A protein surface rich in charged side chains is already well served by water, and a binder has to repay the cost of displacing it. That was the problem at this site on a bacterial ester cyclase, where acids, bases and a few nonpolar side chains lay across helices, strands and a loop. The binder was an antibody Fv, with residues numbered sequentially along each chain. Every structure and outcome described here came from computation, and none was measured in an experiment.

Target sequence: MTESRALRALREAIVLEHMESQNDHDFDTSLNTFPHPRYEIMASGQVLDGVDAVRAYWQRTRAAFPDQRNKVIDVHHADDAVIVEFELQGTHLGSLIGEEVTGRSFKVRMVGFFLFDKDVLVCQRVYGDTATVMAQLGMLKVPEKF

Starting binder: VH: QVQLQESGPGLVKPSETLSLTCTVSGFSVTSVNVHWVRQAPGKGLEWLGVIKPNGSTSYNTPFTSRLTISVDTSKNQFSLKLSSVTAADTAVYYCARRNSQAFDHWGQGTLVTVSS VL: EIVLTQSPDFQSVTPKEKVTITCRASQSVGVYLHWYQQKPDQSPKLLIKHKLTLESGIPSRFSGSGSGTDFTLTINSLEAEDAATYYCQQSDDLPWTFGQGTKLEIK

In silico complex, binder last:
């Protein structure tokens, strides 16, 4: 259907602008992809609602991982969401939660749910693998087999 | 407004070092990456390399031994040096701003001719 | 190194026609495929980023499509000012590479 294809293309463009502006540390562009910025961080249960909360989160994460970047692996479309599999990487050069800075790098697969009302981005819900990140940073032992 | 402008000598002798400067305005060199790209006369575009805000560099494979890219953040200037040039290095040299993994602004380009 | 192969290398076209230019990557570049226009004696100009996103100020007759390894730039109802060389570029993996270019001339 032509209208559905056009809506998917528009949504994907919004999502990619959001994600790539994060790589450029252009947070003004990132914020402009939502009329009301909202992040849901599933690894911690945090809800970041509004410009100040979302910008502060990005500033904290980039202070800890100044070279943090994402790379899109695959994009999927649902009726009210764009779902992105992506790779996140960074080098631990600042403390995020009071931990000792390790100087180590991580690279981990992530999933982002970009929730839409028609062509309006409403929320990014992020699923991450904290155990793998902590293991790669030397902060956690993870068994080779489950 | 975002602007980039290349400058440097238009003629370089074989075996010498090609040296160019890219002066930028309308954005801070600490916020986005600037890349170097060249185009031999009548040919396509060739990516040369980048220096990131943290000072790290990436160069296209054929140039790793001859290319140096640097930045002076206080002057908003990028520099390119290519040593041991030959006629094959005759090209228009561009600096380009990277935004969202694409080059959204380009300098006007400067022709460098390698000739005796 | 990811090789981008464009087709055709050259095309002579009539105003108001639909034109398609293809770009094939030697391996998947995901969404990291971009299109540029370059007119004679001018710098390249970004048209489309991330396979389908039209850059601000670019006429709506330009569009992009494709996925993975196969990408298309389309010009609906060609205008005389569209006579130029068009390049695809990937930013998936270093070194970044360009296609060899497609030159369009107007009859």
């Amino acid at each position: 259907m032509t209208e559905s294809r056009a809506l998917r293309a528009l949504r994907e463009a919004i999502v990619l602008e959001h994600m790539e502006s994060q790589n450029d540390h252009d947070f003004d562009t990132s914020l402009n992809t939502f009329p009301h910025p909202r992040y849901e961080i599933m690894a911690s249960g945090q809800v970041l609602d509004g410009v100040d909360a979302v910008r502060a989160y990005w500033q904290r994460t980039r202070a800890a991982f100044p070279d943090q970047r994402n790379k899109v692996i695959d994009v999927h479309h649902a009726d009210d969401a764009v779902i992105v599999e992506f790779e996140l990487q960074g080098t631990h050069l600042g403390s995020l939660i009071g931990e000792e800075v390790t100087g180590r790098s991580f690279k981990v697969r992530m999933v982002g749910f970009f929730l839409f009302d028609k062509d309006v981005l409403v929320c990014q819900r992020v699923y991450g693998d904290t155990a793998t990140v902590m293991a790669q940073l030397g902060m956690l032992k993870v068994p080779e087999k489950f | 407004q975002v602007q980039l402008q290349e400058s440097g000598p238009g003629l370089v002798k074989p075996s010498e070092t090609l040296s160019l400067t890219c002066t930028v305005s309308g954005f801070s060199v600490t916020s986005v990456n600037v890349h170097w790209v060249r185009q031999a006369p009548g040919k396509g575009l060739e990516w040369l390399g980048v220096i990131k805000p943290n000072g790290s560099t990436s160069y296209n494979t054929p140039f790793t031994s001859r290319l140096t890219i640097s930045v002076d953040t206080s002057k908003n200037q990028f520099s390119l040096k290519l040593s041991s040039v030959t006629a094959a290095d005759t090209a228009v040299y561009y600096c380009a701003r990277r935004n969202s993994q694409a080059f959204d602004h380009w300098g006007q380009g400067t022709l460098v001719t390698v000739s005796s | 190194e990811i090789v981008l192969t464009q087709s055709p290398d050259f095309q002579s076209v009539t105003p108001k026609e639909k034109v398609t230019i293809t770009c094939r990557a030697s391996q998947s570049v995901g969404v990291y495929l971009h299109w540029y226009q370059q007119k004679p004696d001018q710098s390249p100009k970004l048209l489309i980023k991330h396979k389908l996103t039209l850059e601000s100020g670019i006429p709506s007759r330009f569009s992009g499509s494709g996925s993975g390894t196969d990408f298309t730039l389309t010009i609906n109802s060609l205008e005389a000012e569209d006579a130029a060389t068009y390049y695809c570029q990937q930013s998936d993996d270093l070194p970044w590479t360009f296609g060899q270019g497609t030159k369009l001339e107007i009859k």

The starting design, which had no reliable placement on the target, served as the initial running best. The first mutant combined light-chain T53S in CDR-L2 with light-chain D92E in CDR-L3, and neither old residue had assignable contacts. With these swaps, the binder was predicted to grip the target worse. Its placement was also uncertain, so no contacts explained the decline.

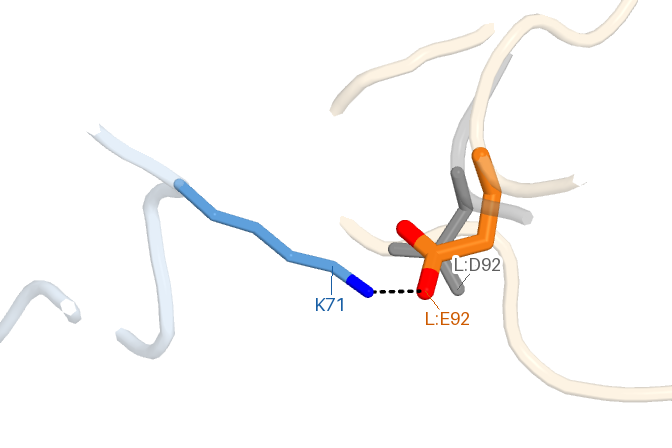
Light-chain D92E is shown with target K71, with the old side chain gray, the new one orange and the target residue blue. In every panel, a dashed line is a polar contact in that particular model; only those that persist from model to model count as bonds in the text.

The second mutant paired heavy-chain R98Y in CDR-H3 with light-chain L52I in CDR-L2, again with no known partners for the old residues. The swaps made the binder bind worse in the prediction. One removed a charge and the other moved a branch point, but without a settled complex neither could be blamed.

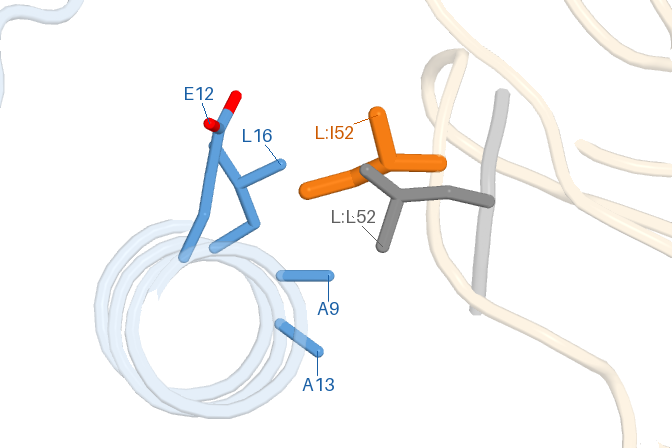
Light-chain L52I is shown with target A9, E12, A13 and L16.

Heavy-chain R98T and N99D changed adjacent CDR-H3 residues, whose contacts were likewise unknown. The computed call was worse. The loop had lost a positive charge and gained a negative one, which might suit an acid-rich site poorly, although there was no dependable structure to support that inference.

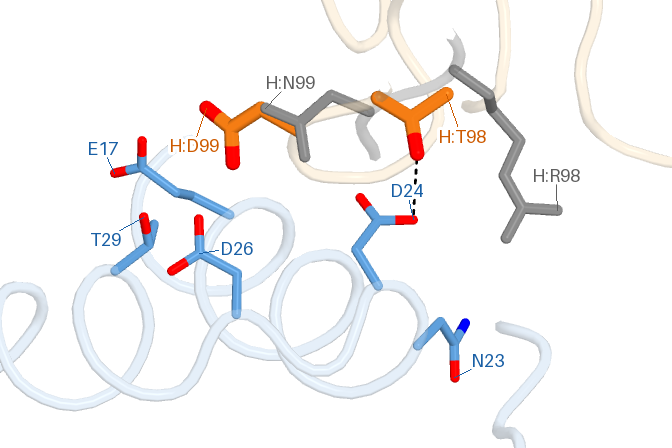
Heavy-chain N99D and R98T are shown with target E17, N23, D24, D26 and T29.

Heavy-chain N99R replaced the same neutral asparagine, still without an assigned partner, with a long cation. When assessed, the binder was predicted to outperform the running best by far, and the swap was carried forward. The complex now had a defined arrangement, in which heavy-chain R99 formed salt bridges with target D24 and D26. A guanidinium group can engage neighboring carboxylates at once, and this probably anchored the loop.

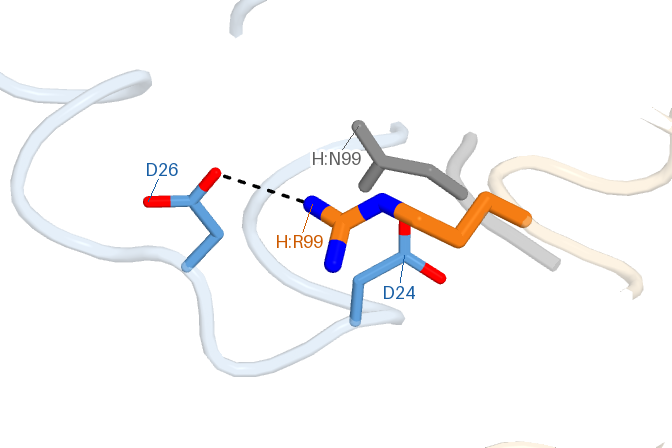
Heavy-chain N99R is shown with target D24 and D26.

Light-chain L52I and T53V altered a leucine that lay against target A9 and E12 and a threonine that rested on target A13. They left the binder a weaker one by prediction. Both new side chains touched target A13 and L16, while the isoleucine kept E12 and lost A9. Added nonpolar contact was thus no guarantee of improvement, and the contacts did not clearly explain the loss.

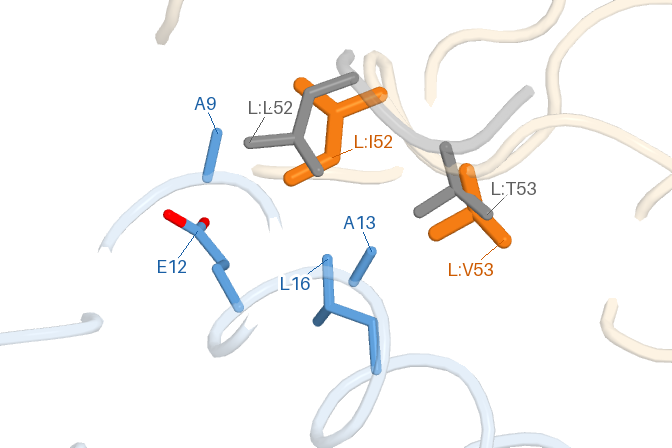
Light-chain L52I and T53V are shown with target A9, E12, A13 and L16.

The next mutant carried light-chain V31Y and K49A. The CDR-L1 valine had nestled against target L16 and V72, and the framework lysine had formed a salt bridge with target E17. The change hurt predicted binding severely, and the binder could no longer be placed reliably. Crowding by the tyrosine, loss of the ion pair, or both could have been responsible.

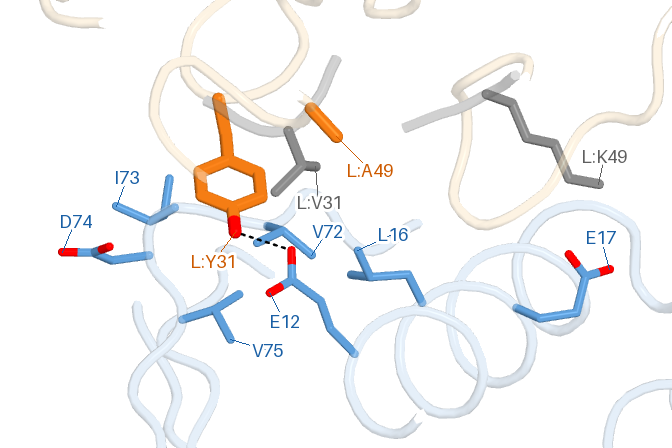
Light-chain V31Y and K49A are shown with target residues including L16, E17 and V72.

Heavy-chain S100Y came with light-chain V31W. The serine had sat against target E20 and hydrogen-bonded to target D24 through backbone and side chain, while the valine touched target L16 and V72. With these swaps, the binder was expected to grip far worse. No convincing binding mode remained, which suggested that at least one position lacked room for an aromatic ring.

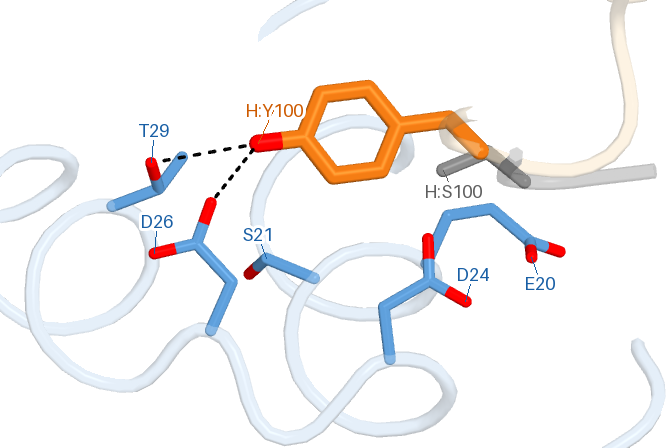
Heavy-chain S100Y is shown with target E20, S21, D24, D26 and T29.

Heavy-chain S31Y was combined with light-chain K51R. The CDR-H1 serine had no consistent partner, whereas the lysine formed a salt bridge with target E12. The swaps made the modelled binder bind better, and both entered the running best. The tyrosine lay against target H25 and the arginine preserved the E12 bridge, although light-chain H50 lost contact with target E20. The new ring contact was a plausible source of the gain, but neither swap was tested alone.

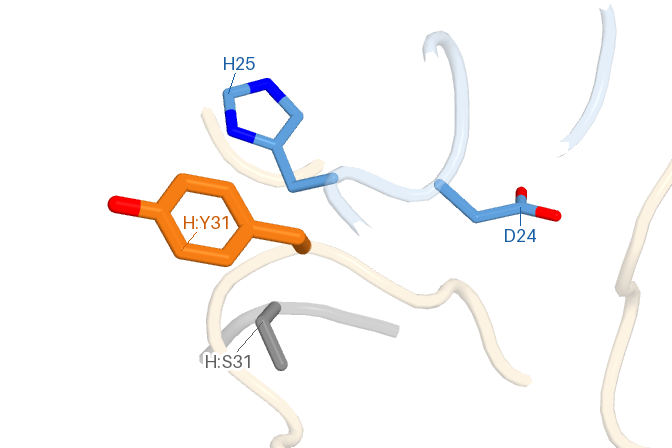
Heavy-chain S31Y is shown with target D24 and H25.

Heavy-chain R98Y was then paired with light-chain H50Y. The arginine had stood near the similarly charged target R69, and the histidine had touched target L16. The call on predicted binding was worse. Light-chain Y50 reached target L16 and E20, but heavy-chain Y98 found no lasting partner and heavy-chain S100 no longer lay against E20. Any relief of repulsion was apparently outweighed, perhaps by the cost of accommodating the rings.

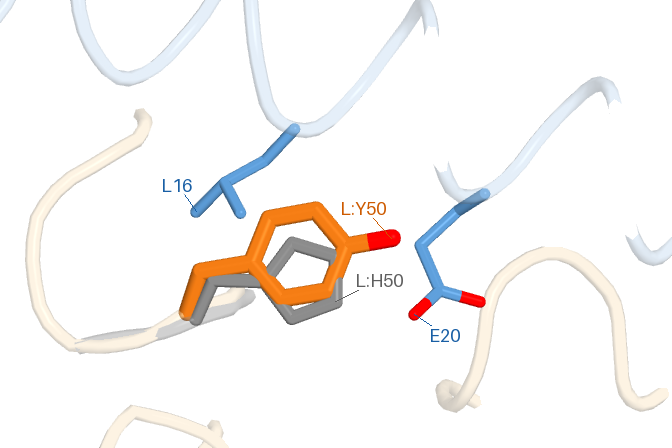
Light-chain H50Y is shown with target L16 and E20.

Heavy-chain R99K exchanged the arginine bridging target D24 and D26 for another cation. On assessment, the binder was predicted to perform like the running best, so arginine stayed. Lysine kept only the bridge to D26. Positive charge near these aspartates therefore seemed to matter more than the particular geometry of guanidinium.

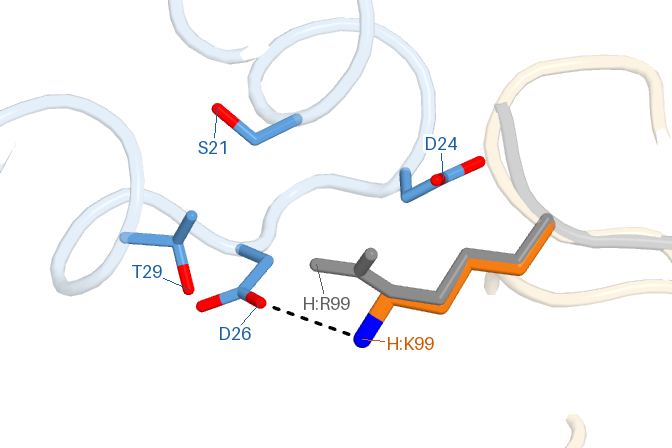
Heavy-chain R99K is shown with target S21, D24, D26 and T29.

Light-chain V31A and R51I changed the valine, now touching target V72, and the arginine paired with target E12. They left the binder much weaker in the prediction, with no well-defined position on the target. Isoleucine could not replace a salt bridge, and alanine offered less nonpolar surface than valine. Either loss might have been enough.

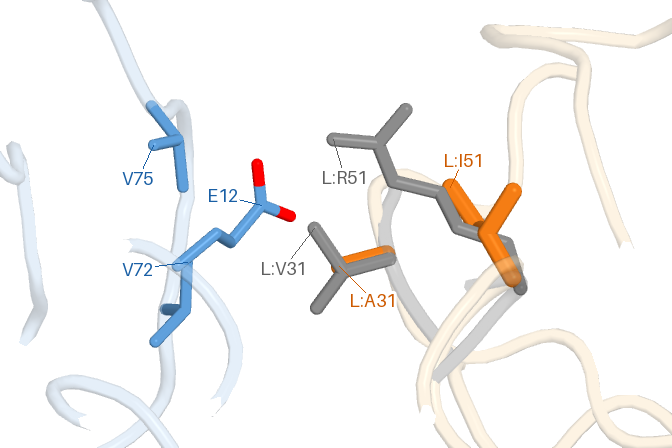
Light-chain V31A and R51I are laid onto the earlier design's pose, beside target E12, V72 and V75.

Light-chain Y32E and L52V followed. The tyrosine had lain along target K71 and V72, hydrogen-bonding to target E20 and the V72 backbone, and the leucine had touched target A9. The change greatly hurt computed binding, and the arrangement of the complex became uncertain. Replacing a well-connected ring with an acid near E20 was the likelier cause, though the valine could have contributed.

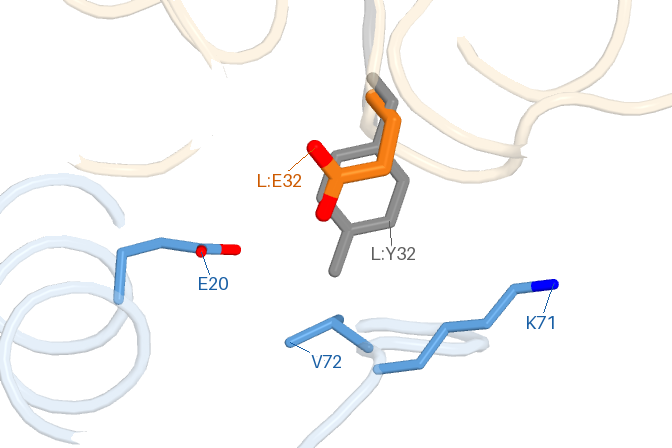
Light-chain Y32E is shown with target E20, K71 and V72.

Heavy-chain Y31F removed the hydroxyl from the ring resting on target H25. With this swap, the binder was predicted to grip about the same, and tyrosine was retained. Phenylalanine still met H25, which suggested that the hydroxyl was dispensable. Light-chain L52 lost its contact with target A9 at no evident cost.

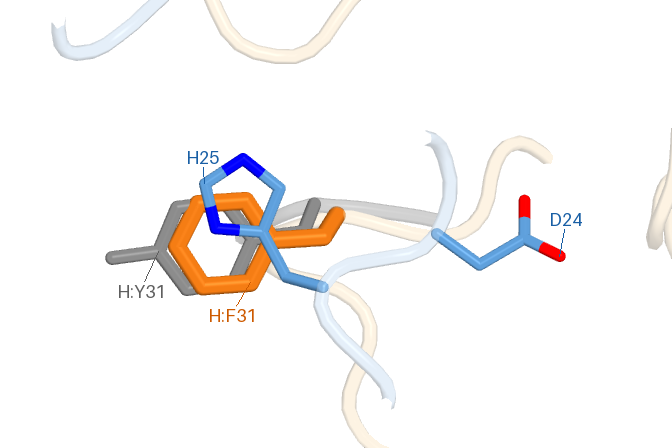
Heavy-chain Y31F is shown with target D24 and H25.

Heavy-chain Y31L and light-chain Y32A replaced, respectively, the tyrosine on target H25 and the one engaging target E20, K71 and V72. The swaps were predicted to make the binder bind far worse. The leucine only grazed target D24, the alanine had no stable contact, and heavy-chain R99 lost its bridge to D24. The smaller side chains probably could not reach the surfaces that the rings had covered, although their separate costs were unresolved.

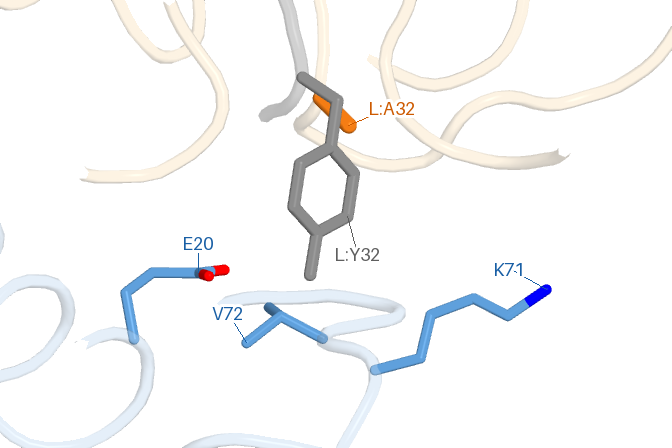
Light-chain Y32A is shown with target E20, K71 and V72.

Heavy-chain V32N put an amide in place of a valine that only brushed target D24. The computed call was no real difference, and valine stayed. Asparagine made similarly marginal contact with D24, so this position probably contributed little to the interface with either residue.

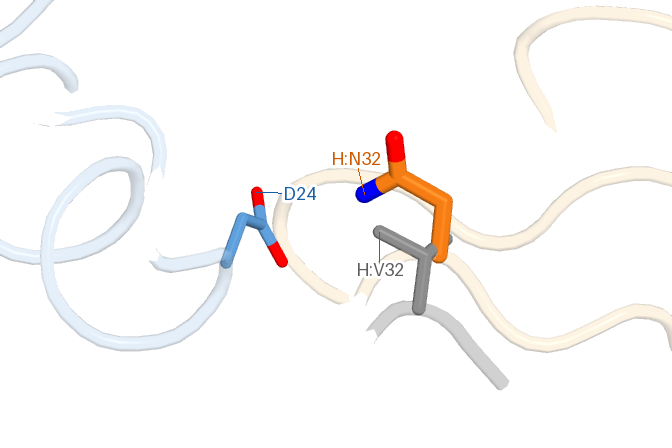
Heavy-chain V32N is shown with target D24.

Heavy-chain R98E and Q101S changed the arginine near target R69 and a glutamine that skimmed target E20 and R69. Once assessed, the binder was expected to outperform the running best, and both swaps were kept. Heavy-chain E98 formed a salt bridge with R69, and heavy-chain S101 hydrogen-bonded to E20 through backbone and side chain. Light-chain Y32 gave up its own bond to E20, and light-chain L52 left target A9. Turning repulsion into attraction plausibly helped, since the mutants that merely removed this charge had fared worse. Those had carried other swaps, however, and here the serine could share the credit.

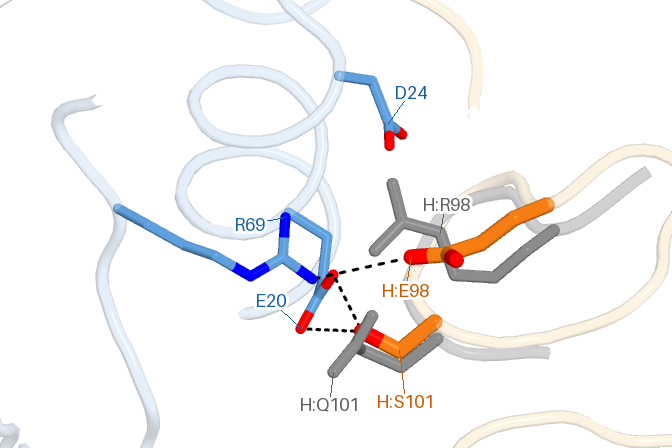
Heavy-chain Q101S and R98E are shown with target E20, D24 and R69.

Heavy-chain Y31S and N99's return through R99N restored starting residues in place of the ring on target H25 and the cation at target D24 and D26. They left the binder a far weaker one as modelled. Serine and asparagine each made only glancing contact with D24. Heavy-chain E98 also lost its bridge to target R69, and heavy-chain S101 its backbone bond to target E20. These neighboring interactions apparently depended on one or both replaced residues, most plausibly the arginine, given its earlier effect alone.

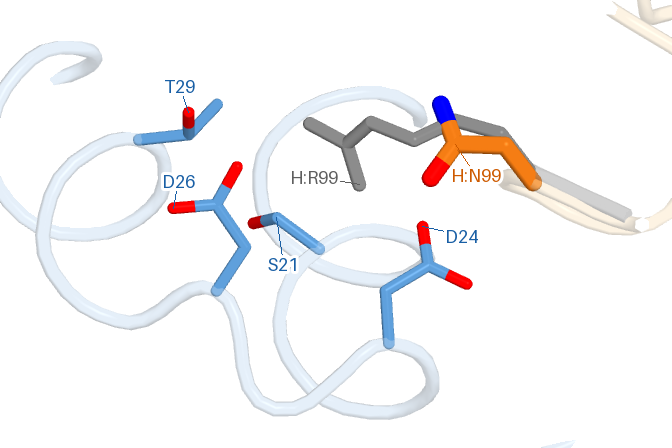
Heavy-chain R99N is shown with target S21, D24, D26 and T29.

The best design overall carried heavy-chain S31Y, R98E, N99R and Q101S with light-chain K51R. It had a confidently modelled interface and was predicted to bind far better than the start.

Its sequence: VH: QVQLQESGPGLVKPSETLSLTCTVSGFSVTYVNVHWVRQAPGKGLEWLGVIKPNGSTSYNTPFTSRLTISVDTSKNQFSLKLSSVTAADTAVYYCARERSSAFDHWGQGTLVTVSS VL: EIVLTQSPDFQSVTPKEKVTITCRASQSVGVYLHWYQQKPDQSPKLLIKHRLTLESGIPSRFSGSGSGTDFTLTINSLEAEDAATYYCQQSDDLPWTFGQGTKLEIK

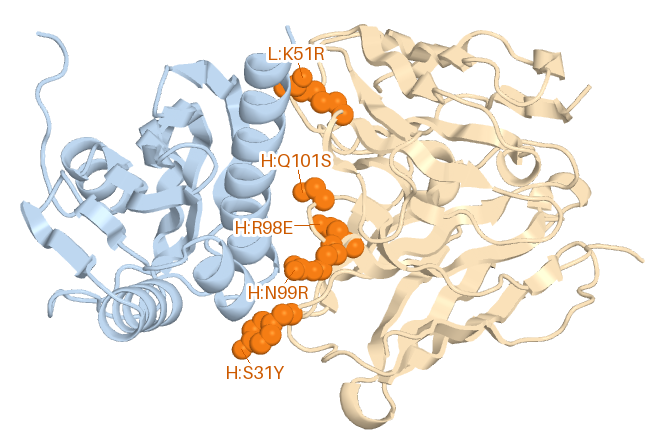
The whole final complex is shown with the target pale blue, the binder pale orange and the side chains that differ from the start as orange spheres.

The predictions favored a CDR-H3 that matched the target's charges locally: an acid at heavy-chain 98 facing target R69, directly beside arginine or lysine at heavy-chain 99 facing the target's D24 and D26. Small polar residues at heavy-chain 100 and 101 supplied hydrogen bonds to target D24 and E20. Nearby, target H25 was suited by an aromatic ring at heavy-chain 31, either tyrosine or phenylalanine.

On the light chain, the favored design kept a compact valine at 31 against target V72, a tyrosine at 32 along target K71 and V72, and a cation at 51 for target E12. Light-chain H50 met target L16 and E20, light-chain T53 touched target A13, and light-chain D92 paired with target K71. The predictions disfavored bulky rings at heavy-chain 100 or light-chain 31, loss of the rings at heavy-chain 31 and light-chain 32, and removal of the cations at heavy-chain 99 or light-chain 49 and 51. Because those warnings came mostly from paired swaps, they applied more firmly to the combinations than to any single position.